The target was Csm2 from Finegoldia, a subunit of a type III CRISPR interference complex; the sequence used may cover only one domain. The modelled site was a mostly helical surface with adjoining loops, and the design was an 81-residue helical minibinder.

Target sequence: MYLNNELNKLKESLDKENKRANGKSTISFTIENNLKDEFKDICERNNSDMKNEIISFIKTTVEKEKQKMIDNNNKLKNIAEEITEKFKKLDKDSQQYIINRISICRPTEKGDNDFLEIIKDVFNANNIDISEKINSVEDKAMFVTFLKMFMYNASL

Starting binder: EDPFEQLLDIAARLLKQLADNHLIDRDVFEELLELIQKAQDAESEDERKKYLKKIFKKLFEMGGFFTDPEDVTFIEAFLDA

Modelled complex:
Amino acid sequence: MYLNNELNKLKESLDKENKRANGKSTISFTIENNLKDEFKDICERNNSDMKNEIISFIKTTVEKEKQKMIDNNNKLKNIAEEITEKFKKLDKDSQQYIINRISICRPTEKGDNDFLEIIKDVFNANNIDISEKINSVEDKAMFVTFLKMFMYNASL
Amino acid sequence: EDPFEQLLDIAARLLKQLADNHLIDRDVFEELLELIQKAQDAESEDERKKYLKKIFKKLFEMGGFFTDPEDVTFIEAFLDA
């Protein structure tokens, strides 16, 4: 029920984006004449034009931001794998304590924070400090998802 | 709590993050909605596992971090607990 409502909201947003993506629109801005003239001259020397160079920059900028998201996801995955290797070295009681909390800590902002605090507490009790690695993570939702997946699989 | 509902919540969260970052287009989103509906309508746990694996495999591929077929084996263990 809650899930279906969130999915419907997301579908409505994507429907709006899809309708716009099938069309075109104009970008307008004001620039100093001498700067515009210099940019035009440079583009023409390179067998291009101002429009194509601006569009190319926009495309590159969009692709770079998408690649940053992908790179960040891989960084989070690697950190979660590193922590999971340390989890494998905990005694079975400590492992089981964490595993029992995977299903209790729901995938919400509060549940993610609660799960990370549990992880920190268990590792600190075993003299393993992972607080710096966890505190460096900005996307806790993705990170906790990786931790839960890898730790549960490693406990089998 | 219900492990199936938790996995669907995780999937929806991943889907929203990918969509917000423009990593998923409309056609892929529709495919994922159909898979989620099939998982919710499944009559057996084996069918639920099958559709959940397809959902997470697609989400990981779209997020650029799916590098190992075993990345989705956790679903069986999560549901069996």

All structures and binding effects here came from computed models of the complex, not from experiments. Each mutant was built on the best design so far, called the template. All mutations were in the binder.

## Mutant 1: L33→W/A81→M

L33 sat in helix 2 and A81 at the C-terminus. The starting design had no reliable placement on the target, so neither had contacts to assign. The resulting binder was predicted to be about as tight as the template, which was kept. W33 lay against target L7 and K11 and hydrogen-bonded to N8, while M81 found no consistent partner. The tryptophan's contacts apparently brought no net benefit.

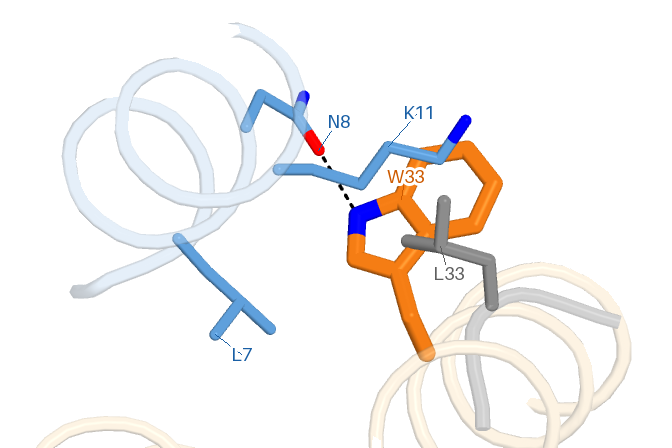
L33→W beside target L7, N8 and K11, with the old side chain gray, the new one orange and target residues blue. The close-ups each come from a single predicted structure, whose polar contacts are dashed; the discussion ignores those that don't recur across predictions.

## Mutant 2: Q6→H/F78→M

Q6 in helix 1 and F78 in helix 4 likewise had no dependable contacts. In the prediction, this pair came out ahead and became the template. H6 nestled against target S103, R106 and P107 and hydrogen-bonded to K148, while M78 met target Y152. Histidine offers both a flat ring and polar nitrogens, which plausibly suited this mixed surface, though the two mutations could not be credited separately.

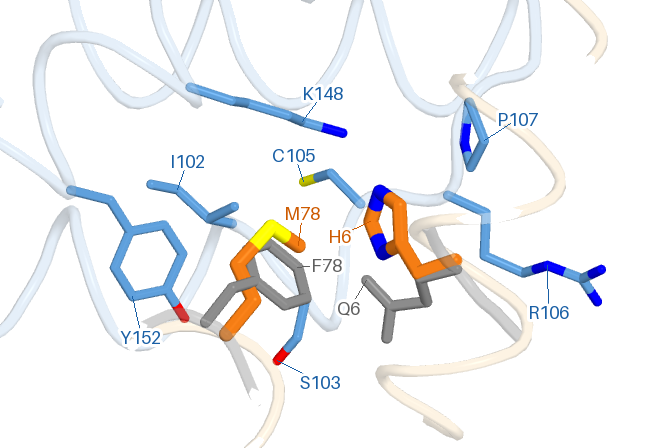
Q6→H/F78→M with target S103, R106, P107, K148 and Y152.

## Mutant 3: H6→Y/D9→F/F65→V

H6 held the contacts just described, and D9 in helix 1 formed a salt bridge with target R106 beside P107. Loop residue F65 rested on target N73, M142 and F146. Modelling suggested poorer binding, so the template stayed. The mutant could no longer be placed with confidence. Removing the salt bridge, enlarging residue 6 or shrinking residue 65 could each have contributed.

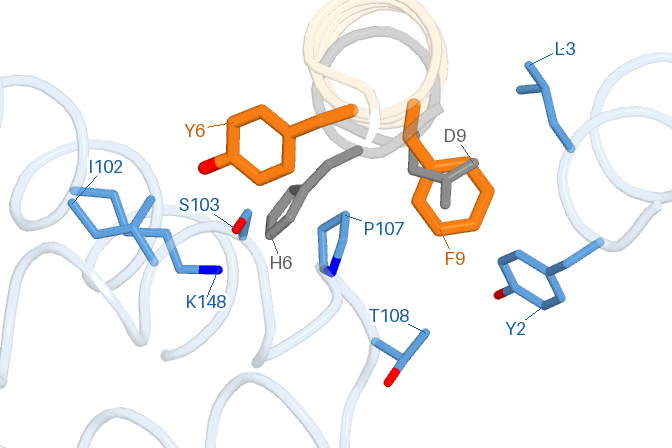
H6→Y/D9→F near target I102, S103, P107 and K148.

## Mutant 4: E1→Q/D71→E

N-terminal E1 only grazed target S103, and D71 in helix 4 had no lasting partner. With both mutations, the binder was predicted to hold the target more tightly, and it became the template. Q1 lay against target R106, and E71 formed a salt bridge with target K77, despite approaching the like-charged E81. Glutamate's extra methylene probably supplied the reach. Binder I10 also gained contact with target T145.

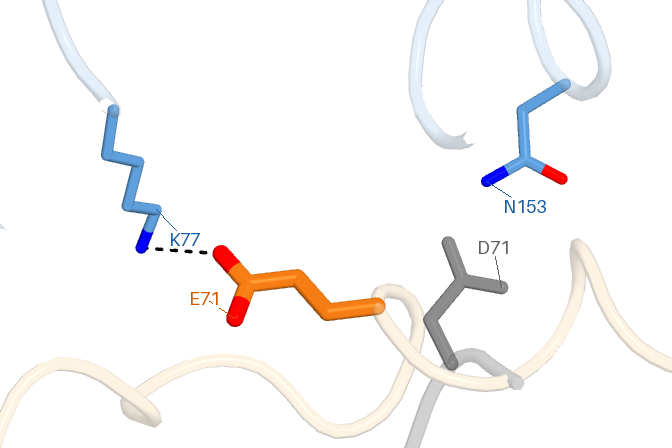
D71→E with target K77 and N153.

## Mutant 5: D9→L/L23→F/A81→G

D9 now leaned on target P107, loop residue L23 touched target K66 and I70, and A81 brushed target Y152. This combination was computed to be a far looser binder and was dropped. L9 reached target Y2, L3 and P107, F23 met target K66 and M69, and G81 had no stable contact. Binder Q1 and H6 both lost target R106, so the new hydrophobic contacts may have come at the cost of seating helix 1 well.

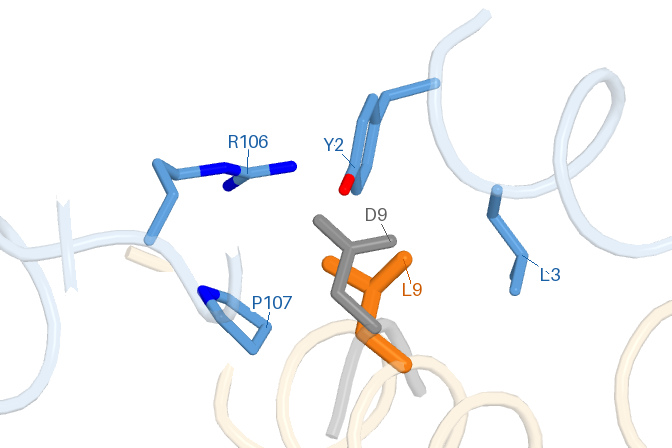
D9→L with target Y2, L3, R106 and P107.

## Mutant 6: M78→F

M78 touched target Y152, and this mutation restored the starting residue. Tested alone, it came out ahead in the prediction and became the template. F78 contacted both I102 and Y152 of the target, its broad ring probably filling that space better than a flexible methionine. Binder E70 and T73 gained contacts with target N153, although E71 lost its salt bridge. In hindsight, H6 was the likelier source of mutant 2's gain.

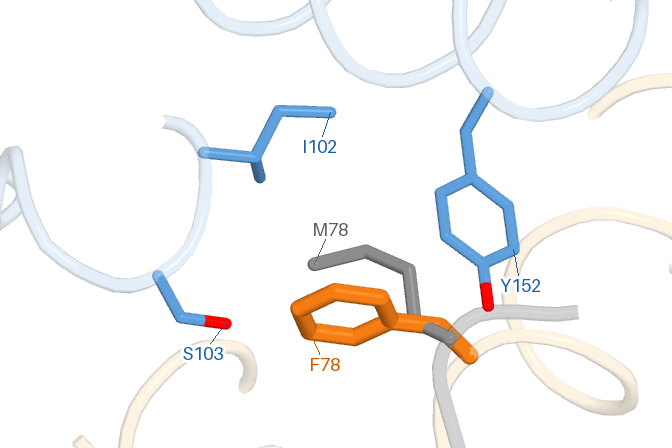
M78→F with target I102, S103 and Y152.

## Mutant 7: Q17→T/F65→L/F66→L

Q17 in helix 1 hydrogen-bonded to target D139. F65 lay on target N73, M142 and F146, while its loop neighbour F66 skimmed target K77. The models suggested poorer binding, and the template was retained. T17 hardly reached target D139 or A141, likely being too short for the hydrogen bond. L65 traded target M142 for N74 and K77, and the L66 backbone bonded to K77, apparently without making up for the losses.

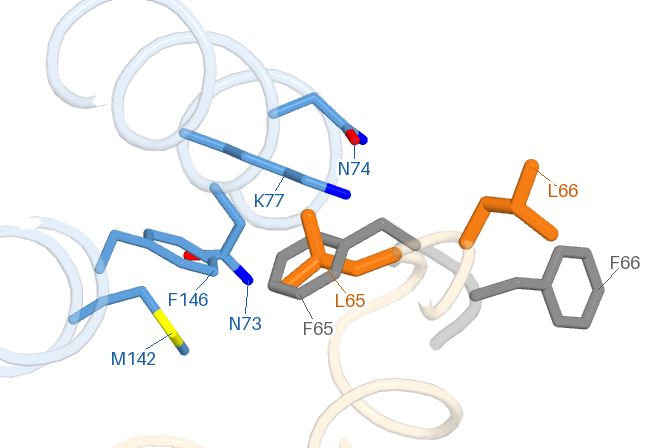
F65→L/F66→L with target N73, N74, K77, M142 and F146.

## Mutant 8: R13→Q/L14→F

Both residues sat in helix 1. R13 formed a salt bridge with target D112, hydrogen-bonded to the T108 backbone and lay along P107 and A141. L14 fitted against target A141, M142 and T145. Once mutated, the binder was predicted to bind far more loosely, and it was discarded. The pose shifted, leaving Q13 on target L3 and P107, and F14 on T145 alone. Lost charge pairing and an oversized ring were both plausible causes.

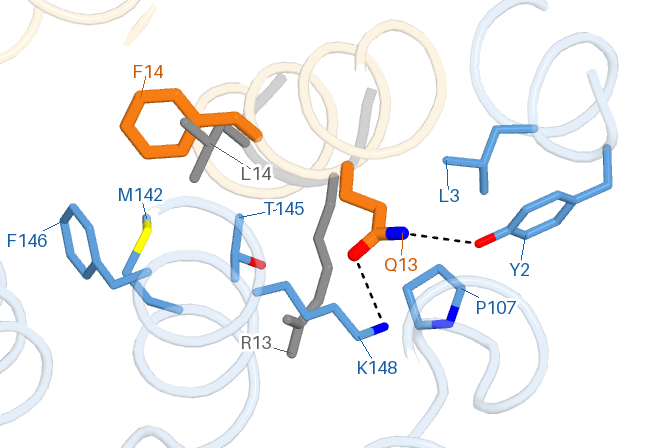
R13→Q/L14→F near target L3, P107, M142 and T145, with the old binder laid onto the new pose.

## Mutant 9: Q17→L/R26→E

Q17 supplied the hydrogen bond to target D139, while R26 in helix 2 paired with target D15 and touched N18. The result was a far looser binder by prediction, leaving the template in place. L17 met target A141 and M142 but could not hydrogen-bond through its side chain. E26 kept target N18 and lost the salt bridge. Replacing two polar links, one with an acid near an acidic partner, probably explained the drop.

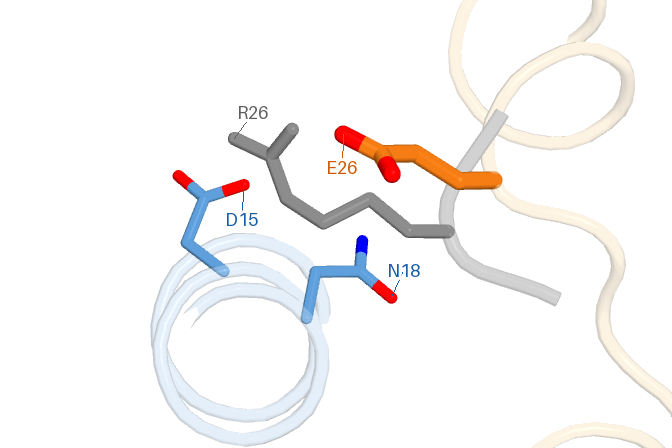
R26→E with target D15 and N18.

## Mutant 10: L14→T/F60→I/T73→H

L14 and the helix 3 residue F60 shared target M142 and T145, with L14 also touching A141 and F60 touching M149. T73 in helix 4 met target N153. This mutant fell far behind in the prediction and was not kept. No trustworthy binding arrangement emerged. Two smaller, beta-branched side chains may have left the hydrophobic patch underfilled, though H73 could also have interfered.

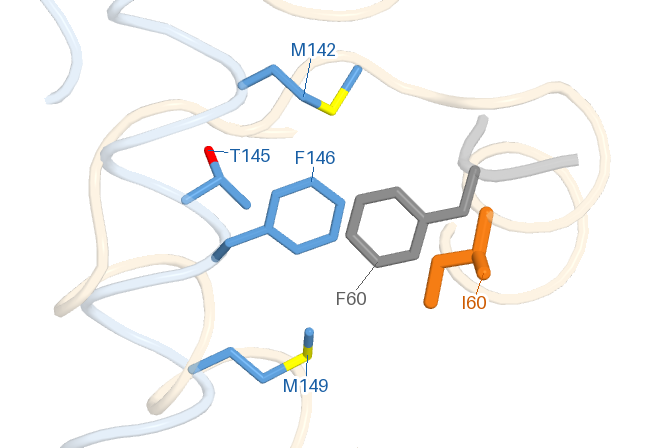
F60→I with target M142, T145, F146 and M149, the variant laid onto the earlier design's pose.

## Mutant 11: Q1→M/D9→E/H22→R

Q1 touched target R106 and shared a backbone hydrogen bond with S103. D9 sat on target P107, and the backbone of loop residue H22 bonded to target K66. Modelling pointed to much poorer binding, so the template stood. E9 formed a salt bridge with target R106, and R22 with target E17, while M1 stayed on R106. However, both backbone bonds vanished, and binder H6 lost its links to target I102 and R106. These losses may have outweighed the new charge pairs.

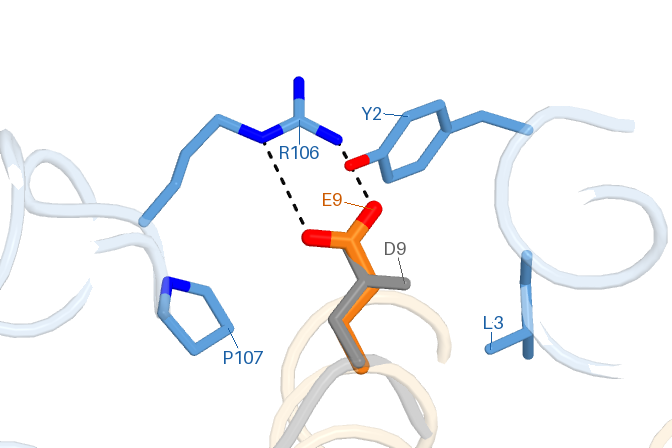
D9→E with target Y2, L3, R106 and P107.

## Mutant 12: E70→M/A77→W

In helix 4, E70 touched target F150, bonded through its backbone to N153 and sat near the like-charged E81. A77 was tucked against target Y152 and L156. With these mutations, predicted binding became far looser, and the mutant was set aside. M70 contacted target F150 and N153 without the hydrogen bond, and W77 kept only Y152. Tryptophan may have been too bulky for an alanine's space, outweighing any relief of charge repulsion.

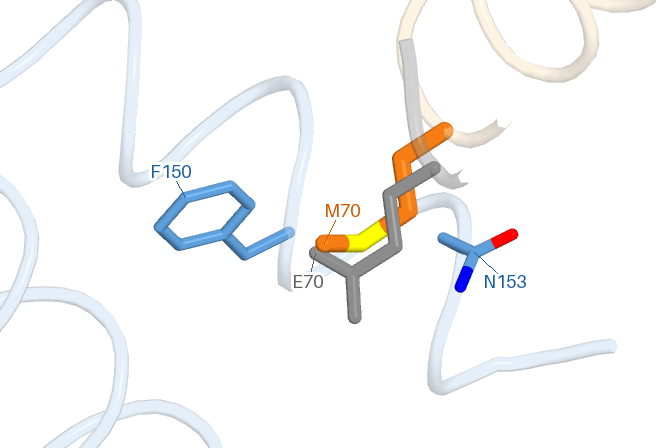
E70→M with target F150 and N153.

## Mutant 13: A19→I/L33→E

A19 in helix 1 touched target L14, and L33 lay against target L7 and K11. This pair gave a much looser binder in the calculations and was not carried forward. I19 added target L10, while E33 gained a salt bridge with K11 but lost L7. A charged group was probably a poor substitute beside the target's leucines, though the larger residue 19 might also have crowded the interface.

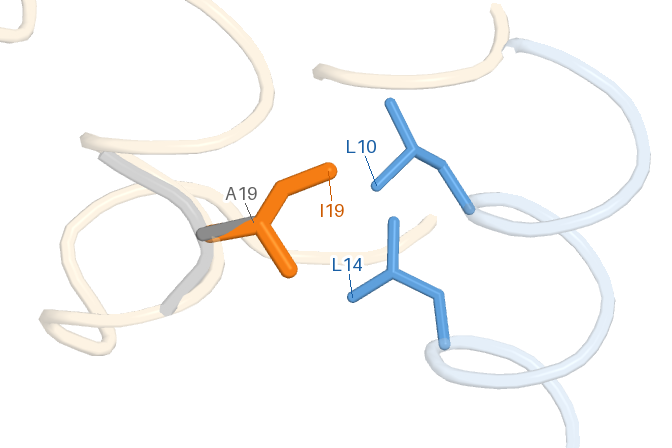
A19→I with target L10 and L14.

## Mutant 14: I10→F/F60→M

I10 in helix 1 sat between target P107 and T145, and F60 covered target M142, T145 and M149. The prediction put this mutant far behind the template, which remained. Its position on the target became uncertain. With no contacts to inspect, crowding at residue 10 and loss of the ring at residue 60 were only possible explanations.

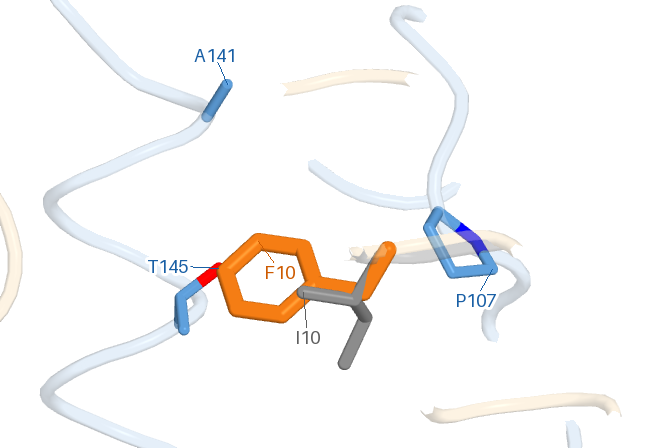
I10→F with target P107, A141 and T145, the variant laid onto the earlier design's pose.

## Mutant 15: D9→E/G63→A/F65→V

D9 touched target P107, the G63 backbone in helix 3 bonded to target N73, and F65 lay on target N73, M142 and F146. The models suggested better binding, and this became the template. E9 added a salt bridge with target R106, A63 kept the backbone bond, and V65 met target N73, K77 and F146. Binder E71 also regained target K77. Glutamate's reach and alanine's helix preference may have helped. Yet E9 and V65 had each appeared in a losing mutant, so the gain could be assigned only to the combination.

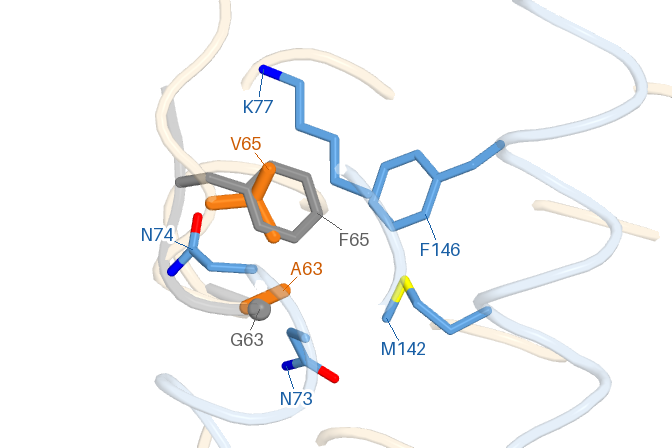
G63→A/F65→V with target N73, N74, K77, M142 and F146.

## Mutant 16: R13→E/F74→Y

R13 paired with target D112, bonded to the P107 and T108 backbones and touched A141. F74 in helix 4 rested on target M149. After these mutations, the binder was expected to bind far more loosely, and the template was kept. E13 retained only target P107, while Y74 left M149 and merely brushed target K88, F150 and N153. An acid could not replace arginine's bonds to a carboxylate and backbone oxygens, and tyrosine's hydroxyl may have suited the nonpolar contact poorly.

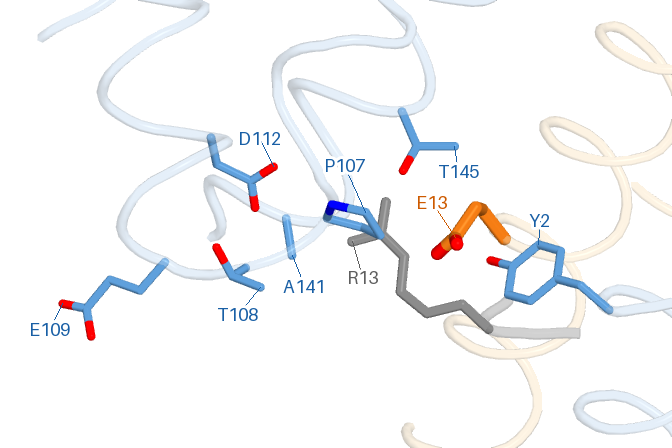
R13→E with target P107, T108, D112 and A141.

## What the predictions favor

The best design overall was mutant 15, carrying E1→Q/Q6→H/D9→E/G63→A/F65→V/D71→E. It was predicted to bind far better than the start, with a confidently modelled interface.

Final binder: QDPFEHLLEIAARLLKQLADNHLIDRDVFEELLELIQKAQDAESEDERKKYLKKIFKKLFEMAGVFTDPEEVTFIEAFLDA

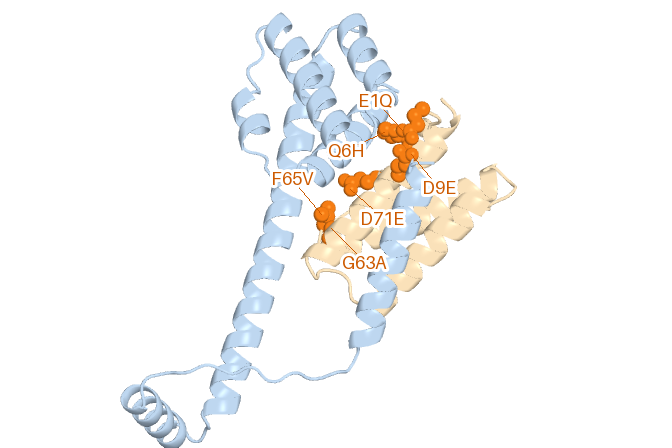
The whole final complex, with the target pale blue, the binder pale orange and side chains that differ from the start as orange spheres.

The predictions favored polar partners around the target's 103–112 stretch: binder H6 beside P107 and bonded to K148, E9 paired with R106, and R13 with D112. Binder Q17 bonded to target D139, and E71 paired with target K77, although that bridge came and went among the improved designs.

Target A141, M142, T145, F146 and M149 were best covered by fitted hydrophobic side chains: binder I10, L14, F60, V65 and F74. Binder F78 against target I102 and Y152 was the only preference isolated by a single mutation. On the target's N-terminal helix, the models favored nonpolar L33 near L10 and K11, and R26 near N18.

The changes to avoid, all inferred from combined mutations, were removing arginine at binder 13 or 26, resizing residues 10, 14 or 60, adding bulk at 77, and placing hydrophobics at 9 or a charge at 33. New salt bridges did not reliably improve predicted binding when existing contacts were lost.